A binder for this site on a bacterial YdhG-like domain-containing protein had two kinds of chemistry to satisfy. Tyrosine and tryptophan rings offered broad surfaces to bury, while the charged side chains around them needed either water or a suitable partner.

The target sequence was: MAETSRIDAYLNRLPEDQRTALNRVRKQVRSLLPNAEETISYGMPAFKVGDRAVVWFAGWKAHCSIYPLTDRFLRSHSEALKGFQRTKGSLHFTPAVPIPDDLLAALVRERLGDLEREGPGE

The starting binder was a nanobody, numbered here sequentially rather than by an antibody scheme: QLQLVESGGGLVQAGGSLRLSCTASGSADVMGWFRQGPGKEREFVASITVGSGYTYYVDSVKGRFTISRDNAKNTLYLQMNSLKSEDTAVYYCAALGFGGDSVSDHWGKGTRVTVSS

Predicted starting complex, target first:
Amino acid sequence: MAETSRIDAYLNRLPEDQRTALNRVRKQVRSLLPNAEETISYGMPAFKVGDRAVVWFAGWKAHCSIYPLTDRFLRSHSEALKGFQRTKGSLHFTPAVPIPDDLLAALVRERLGDLEREGPGE
Amino acid sequence: QLQLVESGGGLVQAGGSLRLSCTASGSADVMGWFRQGPGKEREFVASITVGSGYTYYVDSVKGRFTISRDNAKNTLYLQMNSLKSEDTAVYYCAALGFGGDSVSDHWGKGTRVTVSS
């Protein structure tokens, strides 16, 4: 089958190392969220459950990012987040220093918990 | 409560230019422009990360539209050049906030752009 995924189209425009690193993130998120829609939201790959985006990820000039990095997650995982750069709401990583599988799983699971507490979106 | 107010829409001849503005009342982490043409679903146009300034555009507007921000004024812009009739739509400013303990998604009321041939 020819490429039809919007995330595949996005990833194909990236340098090879970022494409590989983000494809690994995508595969792990897919395994955690098997019923989610893989789409583009605000120009970035995203996994959506219903009308709610669970996570976004992107490749930028100097790094890759995953969103959201909430203050709650930062407080509860501060030790695991040592060694990773971040900006408000964003965890940075690179092809050379990828996000550990367990940290990514925790980020996704805590985000799902946040969405469940909020109820259906506005 | 984040408020987004668009302005700058109007009637313009094909081939012309128009600049949209969106003033935000608070902080966001990603901002973008979306549009909804007659009888169509809302579609993504362009986005920019607030801190880093990274931009992304849908293919149909690349080279014609430029998204930018003035951080001091907390204002998002969309410069639209070489306008075509298919660019006719209501344009919406949107913002994602990742701050605090939750994610927020906010939308303006929209500003109408009509491109006449």

All the structures and outcomes below were predicted by a structural model, so they are plausible but untested. Each design added mutations to the incumbent, the best binder up to that point.

The first design combined L96F and V103N. The binder's L96 rested on the target's Y42 and W56, and V103 lay against the target's W56, P68 and R111. The pair ranked far worse than the start. The model could not place this binder reliably, leaving no new contacts to read. A larger ring might have crowded the aromatics, or a polar amide might have been costly to bury.

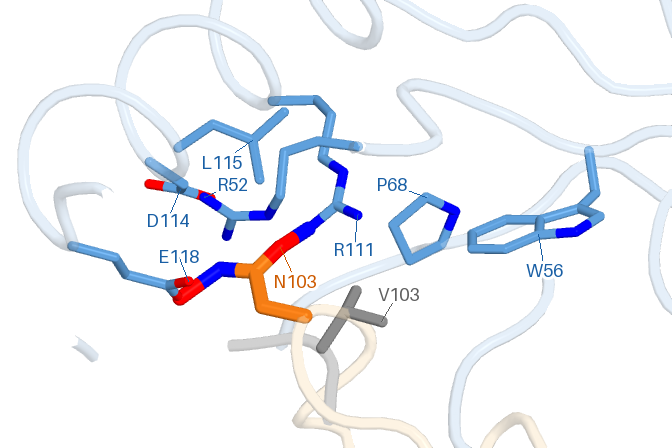
V103N near target W56, P68 and R111, with the old side chain in gray, the new one in orange and target residues in blue. These views use one predicted model apiece and draw its polar contacts as dashes; the text goes by what most predictions agree on, which may be fewer bonds.

Next came G99K, G100Y and V103I. G99 grazed target K88, G100 shared a backbone hydrogen bond with target D71, and V103 covered target W56 and P68. The calculation strongly disfavored the combination and found no dependable binding orientation. Glycine permits unusual backbone angles, so replacing two in a row may have distorted the loop, although the added bulk could also have been responsible.

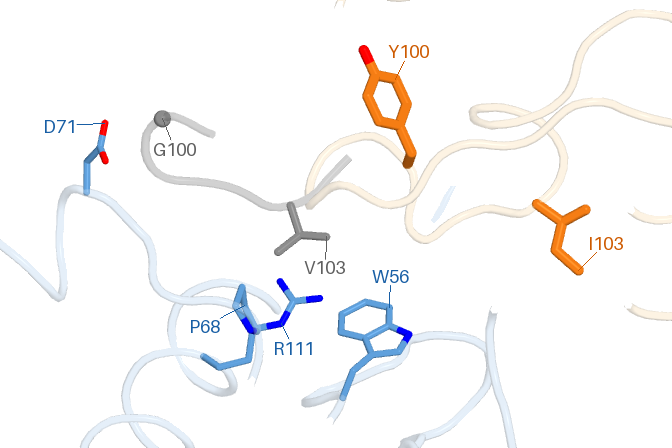
V103I and G100Y, overlaid on the earlier design's pose, with target W56, P68, D71 and R111.

D29Q, Y56D and V103E were then tried together. D29 leaned on target K88, Y56 touched target Y10 and G43 and hydrogen-bonded to R13, and V103 sat beside target W56, P68 and R111. Binding was predicted to be much weaker, and the placement was again uncertain. Glutamate might in principle have paired with that arginine, but it also brought charge to a largely nonpolar patch.

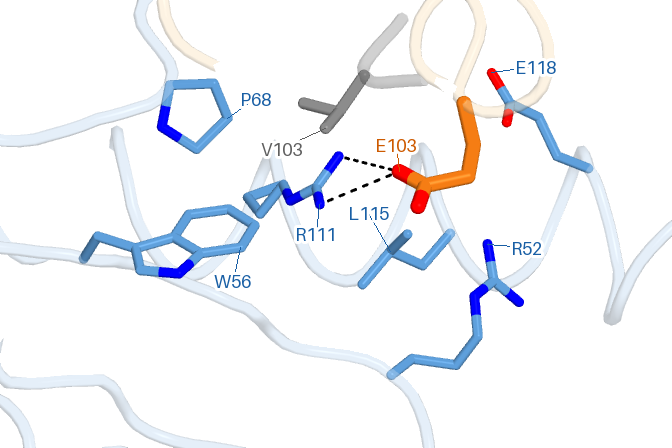
V103E beside target W56, P68 and R111.

D105E lengthened an acidic side chain that hydrogen-bonded to the target's Y42. This design ranked higher and became the incumbent. E105 kept the hydrogen bond and also packed against the tyrosine, suggesting that the extra methylene supplied useful surface without sacrificing the polar contact.

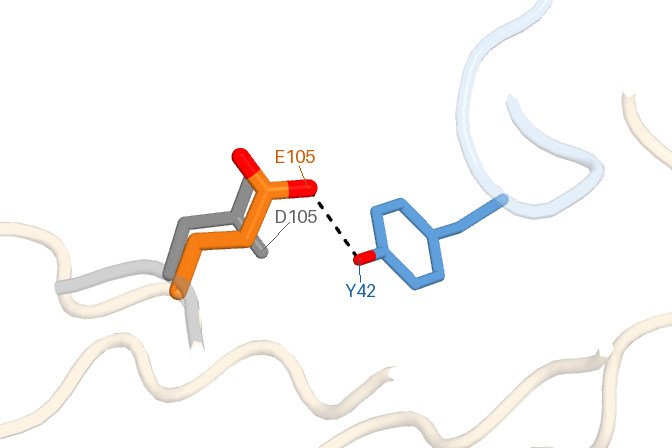
D105E next to target Y42.

On that background came V30I, T49V and Y54D. V30 touched target Y42, T49 touched target W60, and Y54 lay across target W60 and H63. The design was predicted to bind more tightly, and all three mutations were carried forward. I30 and V49 kept their old partners and both reached target Y67, while D54 stayed against W60 and hydrogen-bonded to H63. Better coverage of the rings and the new polar contact were both plausible contributors.

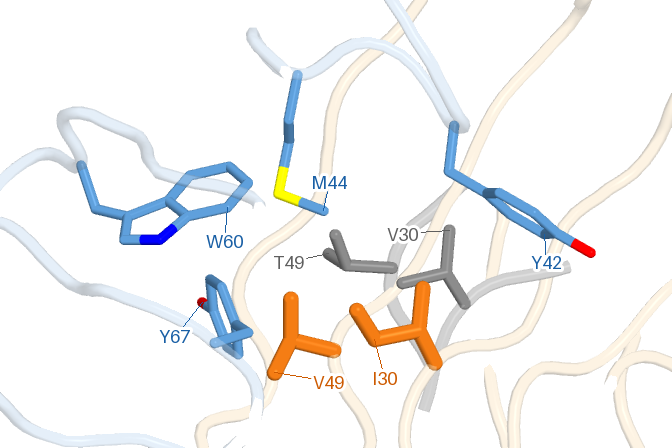
V30I and T49V among target Y42, M44, W60 and Y67.

S52I replaced a serine that only brushed the target's T87. It ranked lower than the incumbent. I52 found target W60 and H63, but its neighbors paid: binder D54 lost its bond to H63, V49 left target Y67, and Y56 left W60. The isoleucine seemed to displace better contacts than it made.

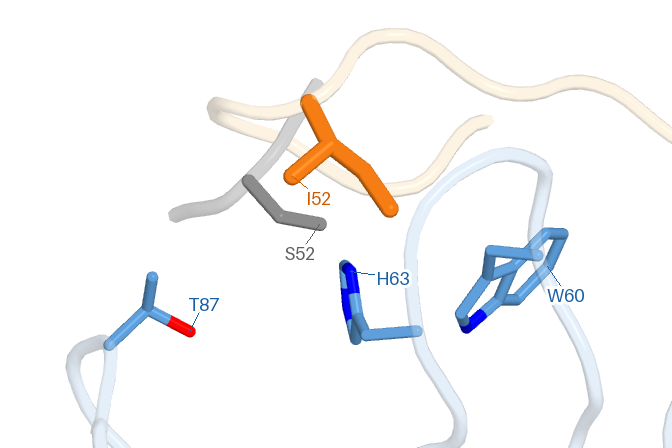
S52I with target W60, H63 and T87.

Another design joined L96I, F98Y and E105I. L96 spanned target Y42 and W56, F98 nestled among target W56, Y67, P68 and G89, and E105 hydrogen-bonded to Y42. The result ranked far lower, with no trustworthy complex to inspect. A shifted branch or an added hydroxyl could have upset a close fit, and isoleucine could not supply glutamate's hydrogen bond.

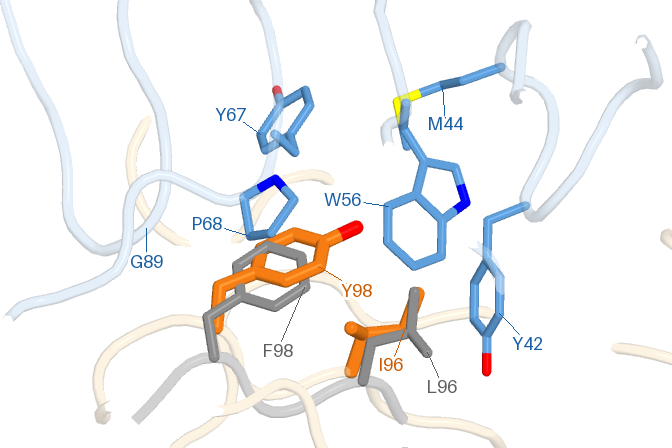
F98Y and L96I among target Y42, W56, Y67 and P68.

E105I was also paired with A95M. Both old residues were near the target's Y42, A95 in glancing contact and E105 hydrogen-bonded to it. This pair was heavily disfavored by the calculation. M95 made no lasting target contact, I105 scarcely reached the ring, and the binder lost links to target K88, Y67 and H63. Giving up the glutamate probably hurt, though methionine may also have shifted the loop.

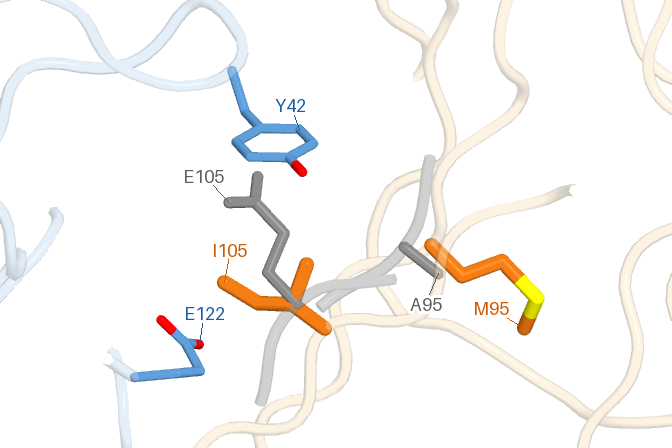
E105I and A95M with target Y42 and E122.

D29N removed the charge from an aspartate that, in the incumbent, formed a salt bridge with target K88. Weaker binding was predicted. N29 hydrogen-bonded to the lysine's backbone instead. Because aspartate and asparagine are nearly the same shape, this single mutation pointed to the charge as the useful feature.

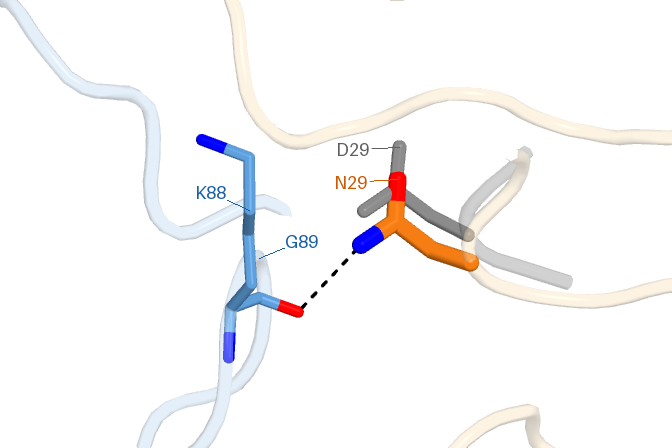
D29N near target K88 and G89.

V49T, D54Y and E105D restored three starting residues. V49 had been touching target W60 and Y67, while D54 and E105 hydrogen-bonded to target H63 and Y42, respectively. The reversion ranked far worse. T49 no longer reached Y67, Y54 met H63 without a hydrogen bond, and D105 still bonded to Y42. This supported the earlier mutations as a group without showing which mattered most.

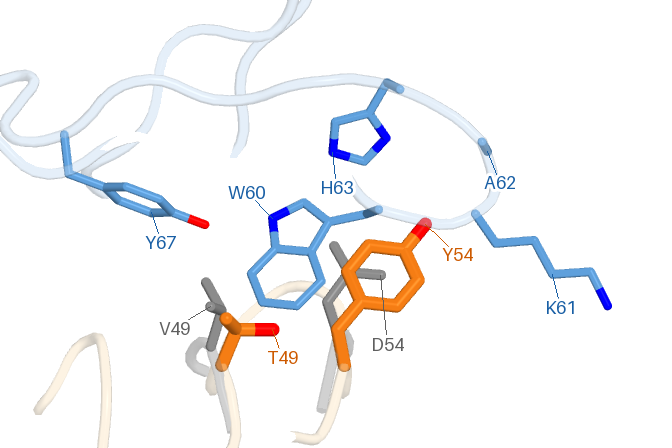
D54Y and V49T beside target W60, H63 and Y67.

The next set was A28T, G97V and S102R. A28 skimmed target K88, G97 had no consistent partner, and S102 just reached target E118. The calculation favored this design, making it the incumbent. R102 lay along E118 and formed a salt bridge with target E122. On the binder's other loop, S27 and the backbone of T28 hydrogen-bonded to K88. Matching an acidic patch with arginine was a likely benefit, while V97 still lacked a steady contact to explain any contribution.

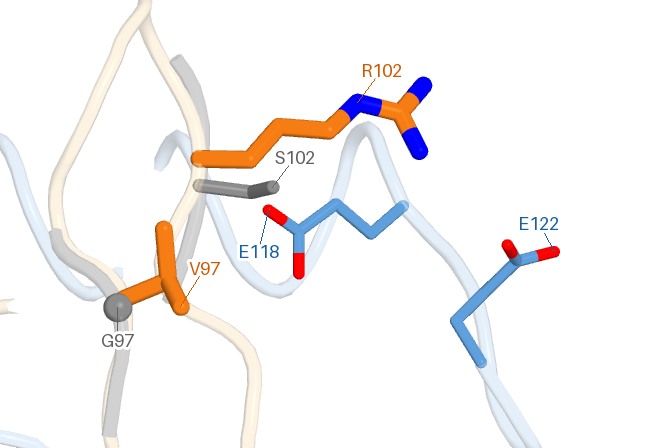
S102R and G97V with target E118 and E122.

S52L and A94I enlarged two small residues, the first in slight contact with target T87 and the second packed on target Y42. Together they were predicted to bind much more weakly. L52 reached target H63 and I94 still touched Y42, but binder I30 and S47 no longer packed on that ring, and D29 lost its salt bridge. Crowding around the tyrosine was one possible cause.

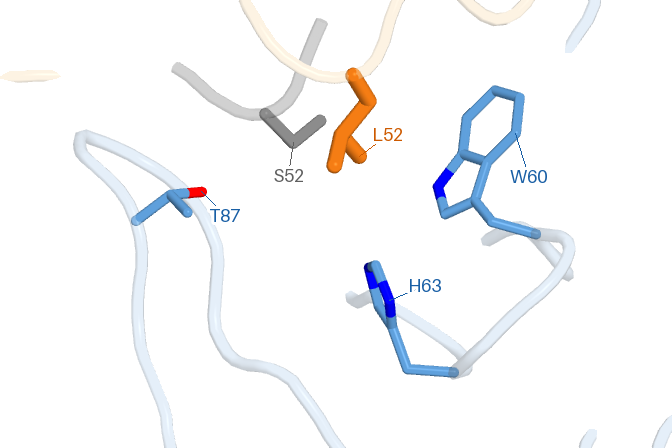
S52L near target W60, H63 and T87.

I30L, S47W and R102Y followed. I30 touched target Y42 and Y67, S47 packed on Y42 and hydrogen-bonded to its backbone, and R102 engaged target E118 and E122. The design ranked far below the incumbent. W47 spread over target Y42, M44 and W60 but lacked the hydrogen bond, L30 kept only Y67, and Y102 hardly met E118. Extra aromatic surface apparently could not make up for the specific contacts lost.

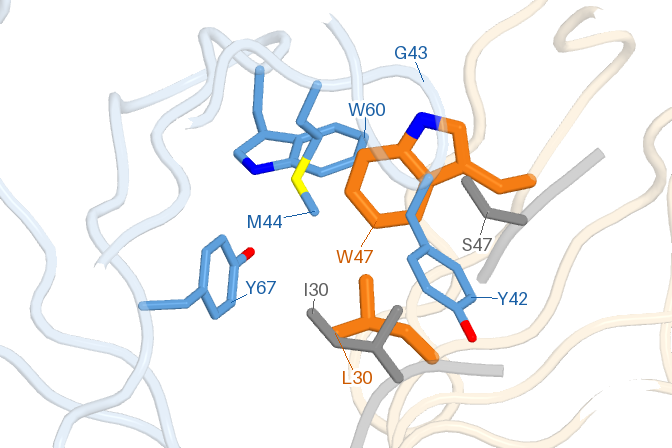
S47W and I30L among target Y42, M44, W60 and Y67.

V49N put an amide in place of the valine lying against target W60 and Y67. The calculation disfavored it. Like threonine before it, N49 touched only W60. Binder I30 also lost Y67, and D54 traded its bond to target H63 for one to the backbone of target K61. A nonpolar side chain appeared to hold this cluster together better.

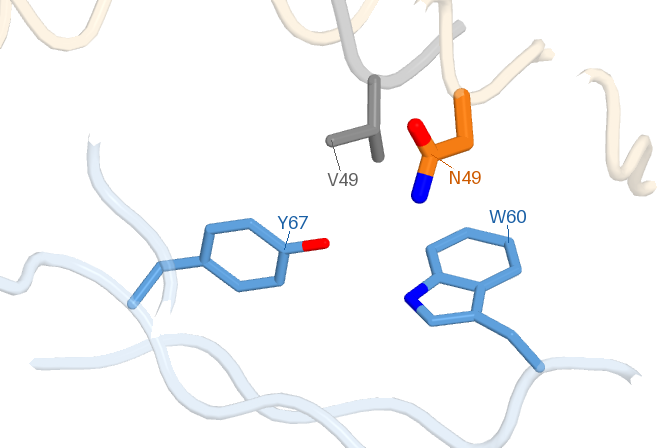
V49N with target W60 and Y67.

I30V and G100D were made together. I30 contacted target Y42 and Y67, whereas G100 by now only skirted target T70 and D71. Tighter binding was predicted, and this design took over as incumbent. V30 kept Y42 alone. D100 hydrogen-bonded to the backbone of target D71 and R72, packed on R72 and formed a salt bridge with target R75. These gains probably outweighed the nearby negative charge of D71 and the loss of binder D101's salt bridge to R72.

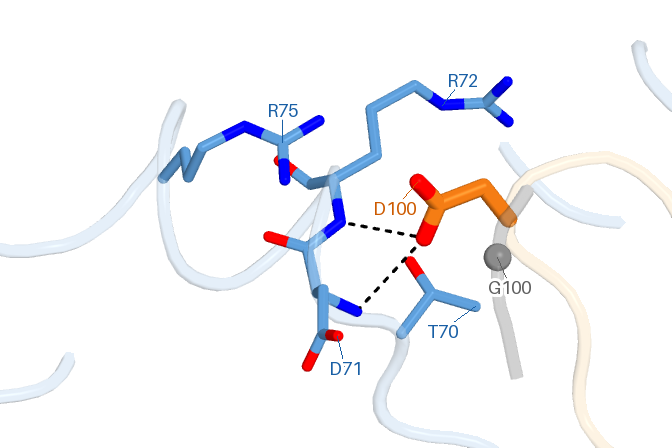
G100D beside target T70, D71, R72 and R75.

A further design combined S27Y, S52R and F98H. S27 lightly touched target K88, S52 rested on target T87, and F98 sat among target W56, Y67, P68 and G89. It ranked far worse, and the model settled on no convincing complex. The smaller, more polar histidine may have filled that hollow poorly, but the two bulky additions could have shared the blame.

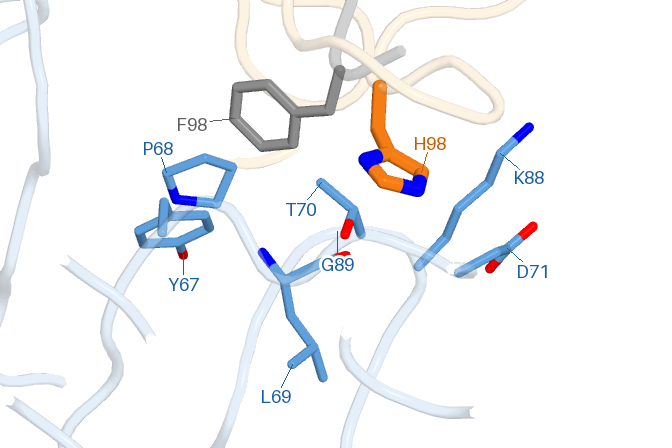
F98H near target Y67, P68 and G89.

The best design overall was therefore the one that introduced I30V and G100D, and it ranked far better than the start. With position 30 back to valine, it carried A28T, T49V, Y54D, G97V, G100D, S102R and D105E. In its confidently modelled interface, binder R102 formed its salt bridge with target E118, and binder D59 paired with target R13.

Its sequence was: QLQLVESGGGLVQAGGSLRLSCTASGSTDVMGWFRQGPGKEREFVASIVVGSGDTYYVDSVKGRFTISRDNAKNTLYLQMNSLKSEDTAVYYCAALVFGDDRVSEHWGKGTRVTVSS

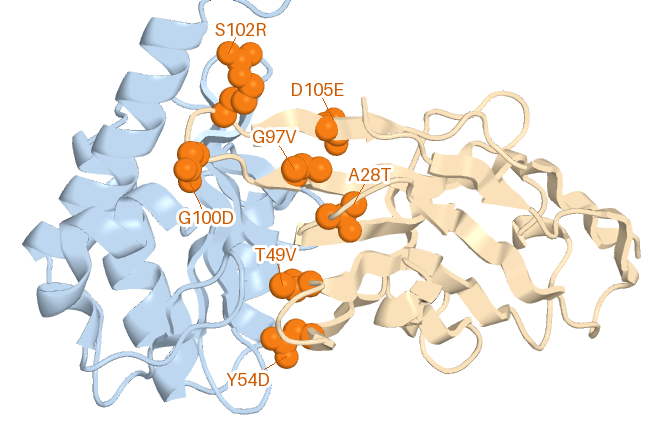
The whole final complex, with the target in pale blue, the binder in pale orange and side chains that differ from the start as orange spheres.

For this target, the predictions favored a close nonpolar fit over the rings. The binder's V30, F34, F44, A94 and L96 surrounded target Y42, with S47 and E105 adding hydrogen bonds. Binder L96, F98 and V103 covered target W56, and valine at 49 spanned target W60 and Y67. Around this core, the predictions favored matched polar partners: aspartates at binder positions 29, 54 and 100 for target K88, H63 and R75, and arginine at 102 for the target's nearby glutamates.

The clearest things to avoid, each tested alone, were a neutral amide at binder position 29, a polar amide at 49 and a bulky isoleucine at 52. Every design that altered 47, 94, 96, 98 or 103, or put isoleucine at 105, was strongly disfavored too, although always alongside other mutations. The predictions favored preserving that core and adding contacts at its edge, without bulk that displaced the neighbors.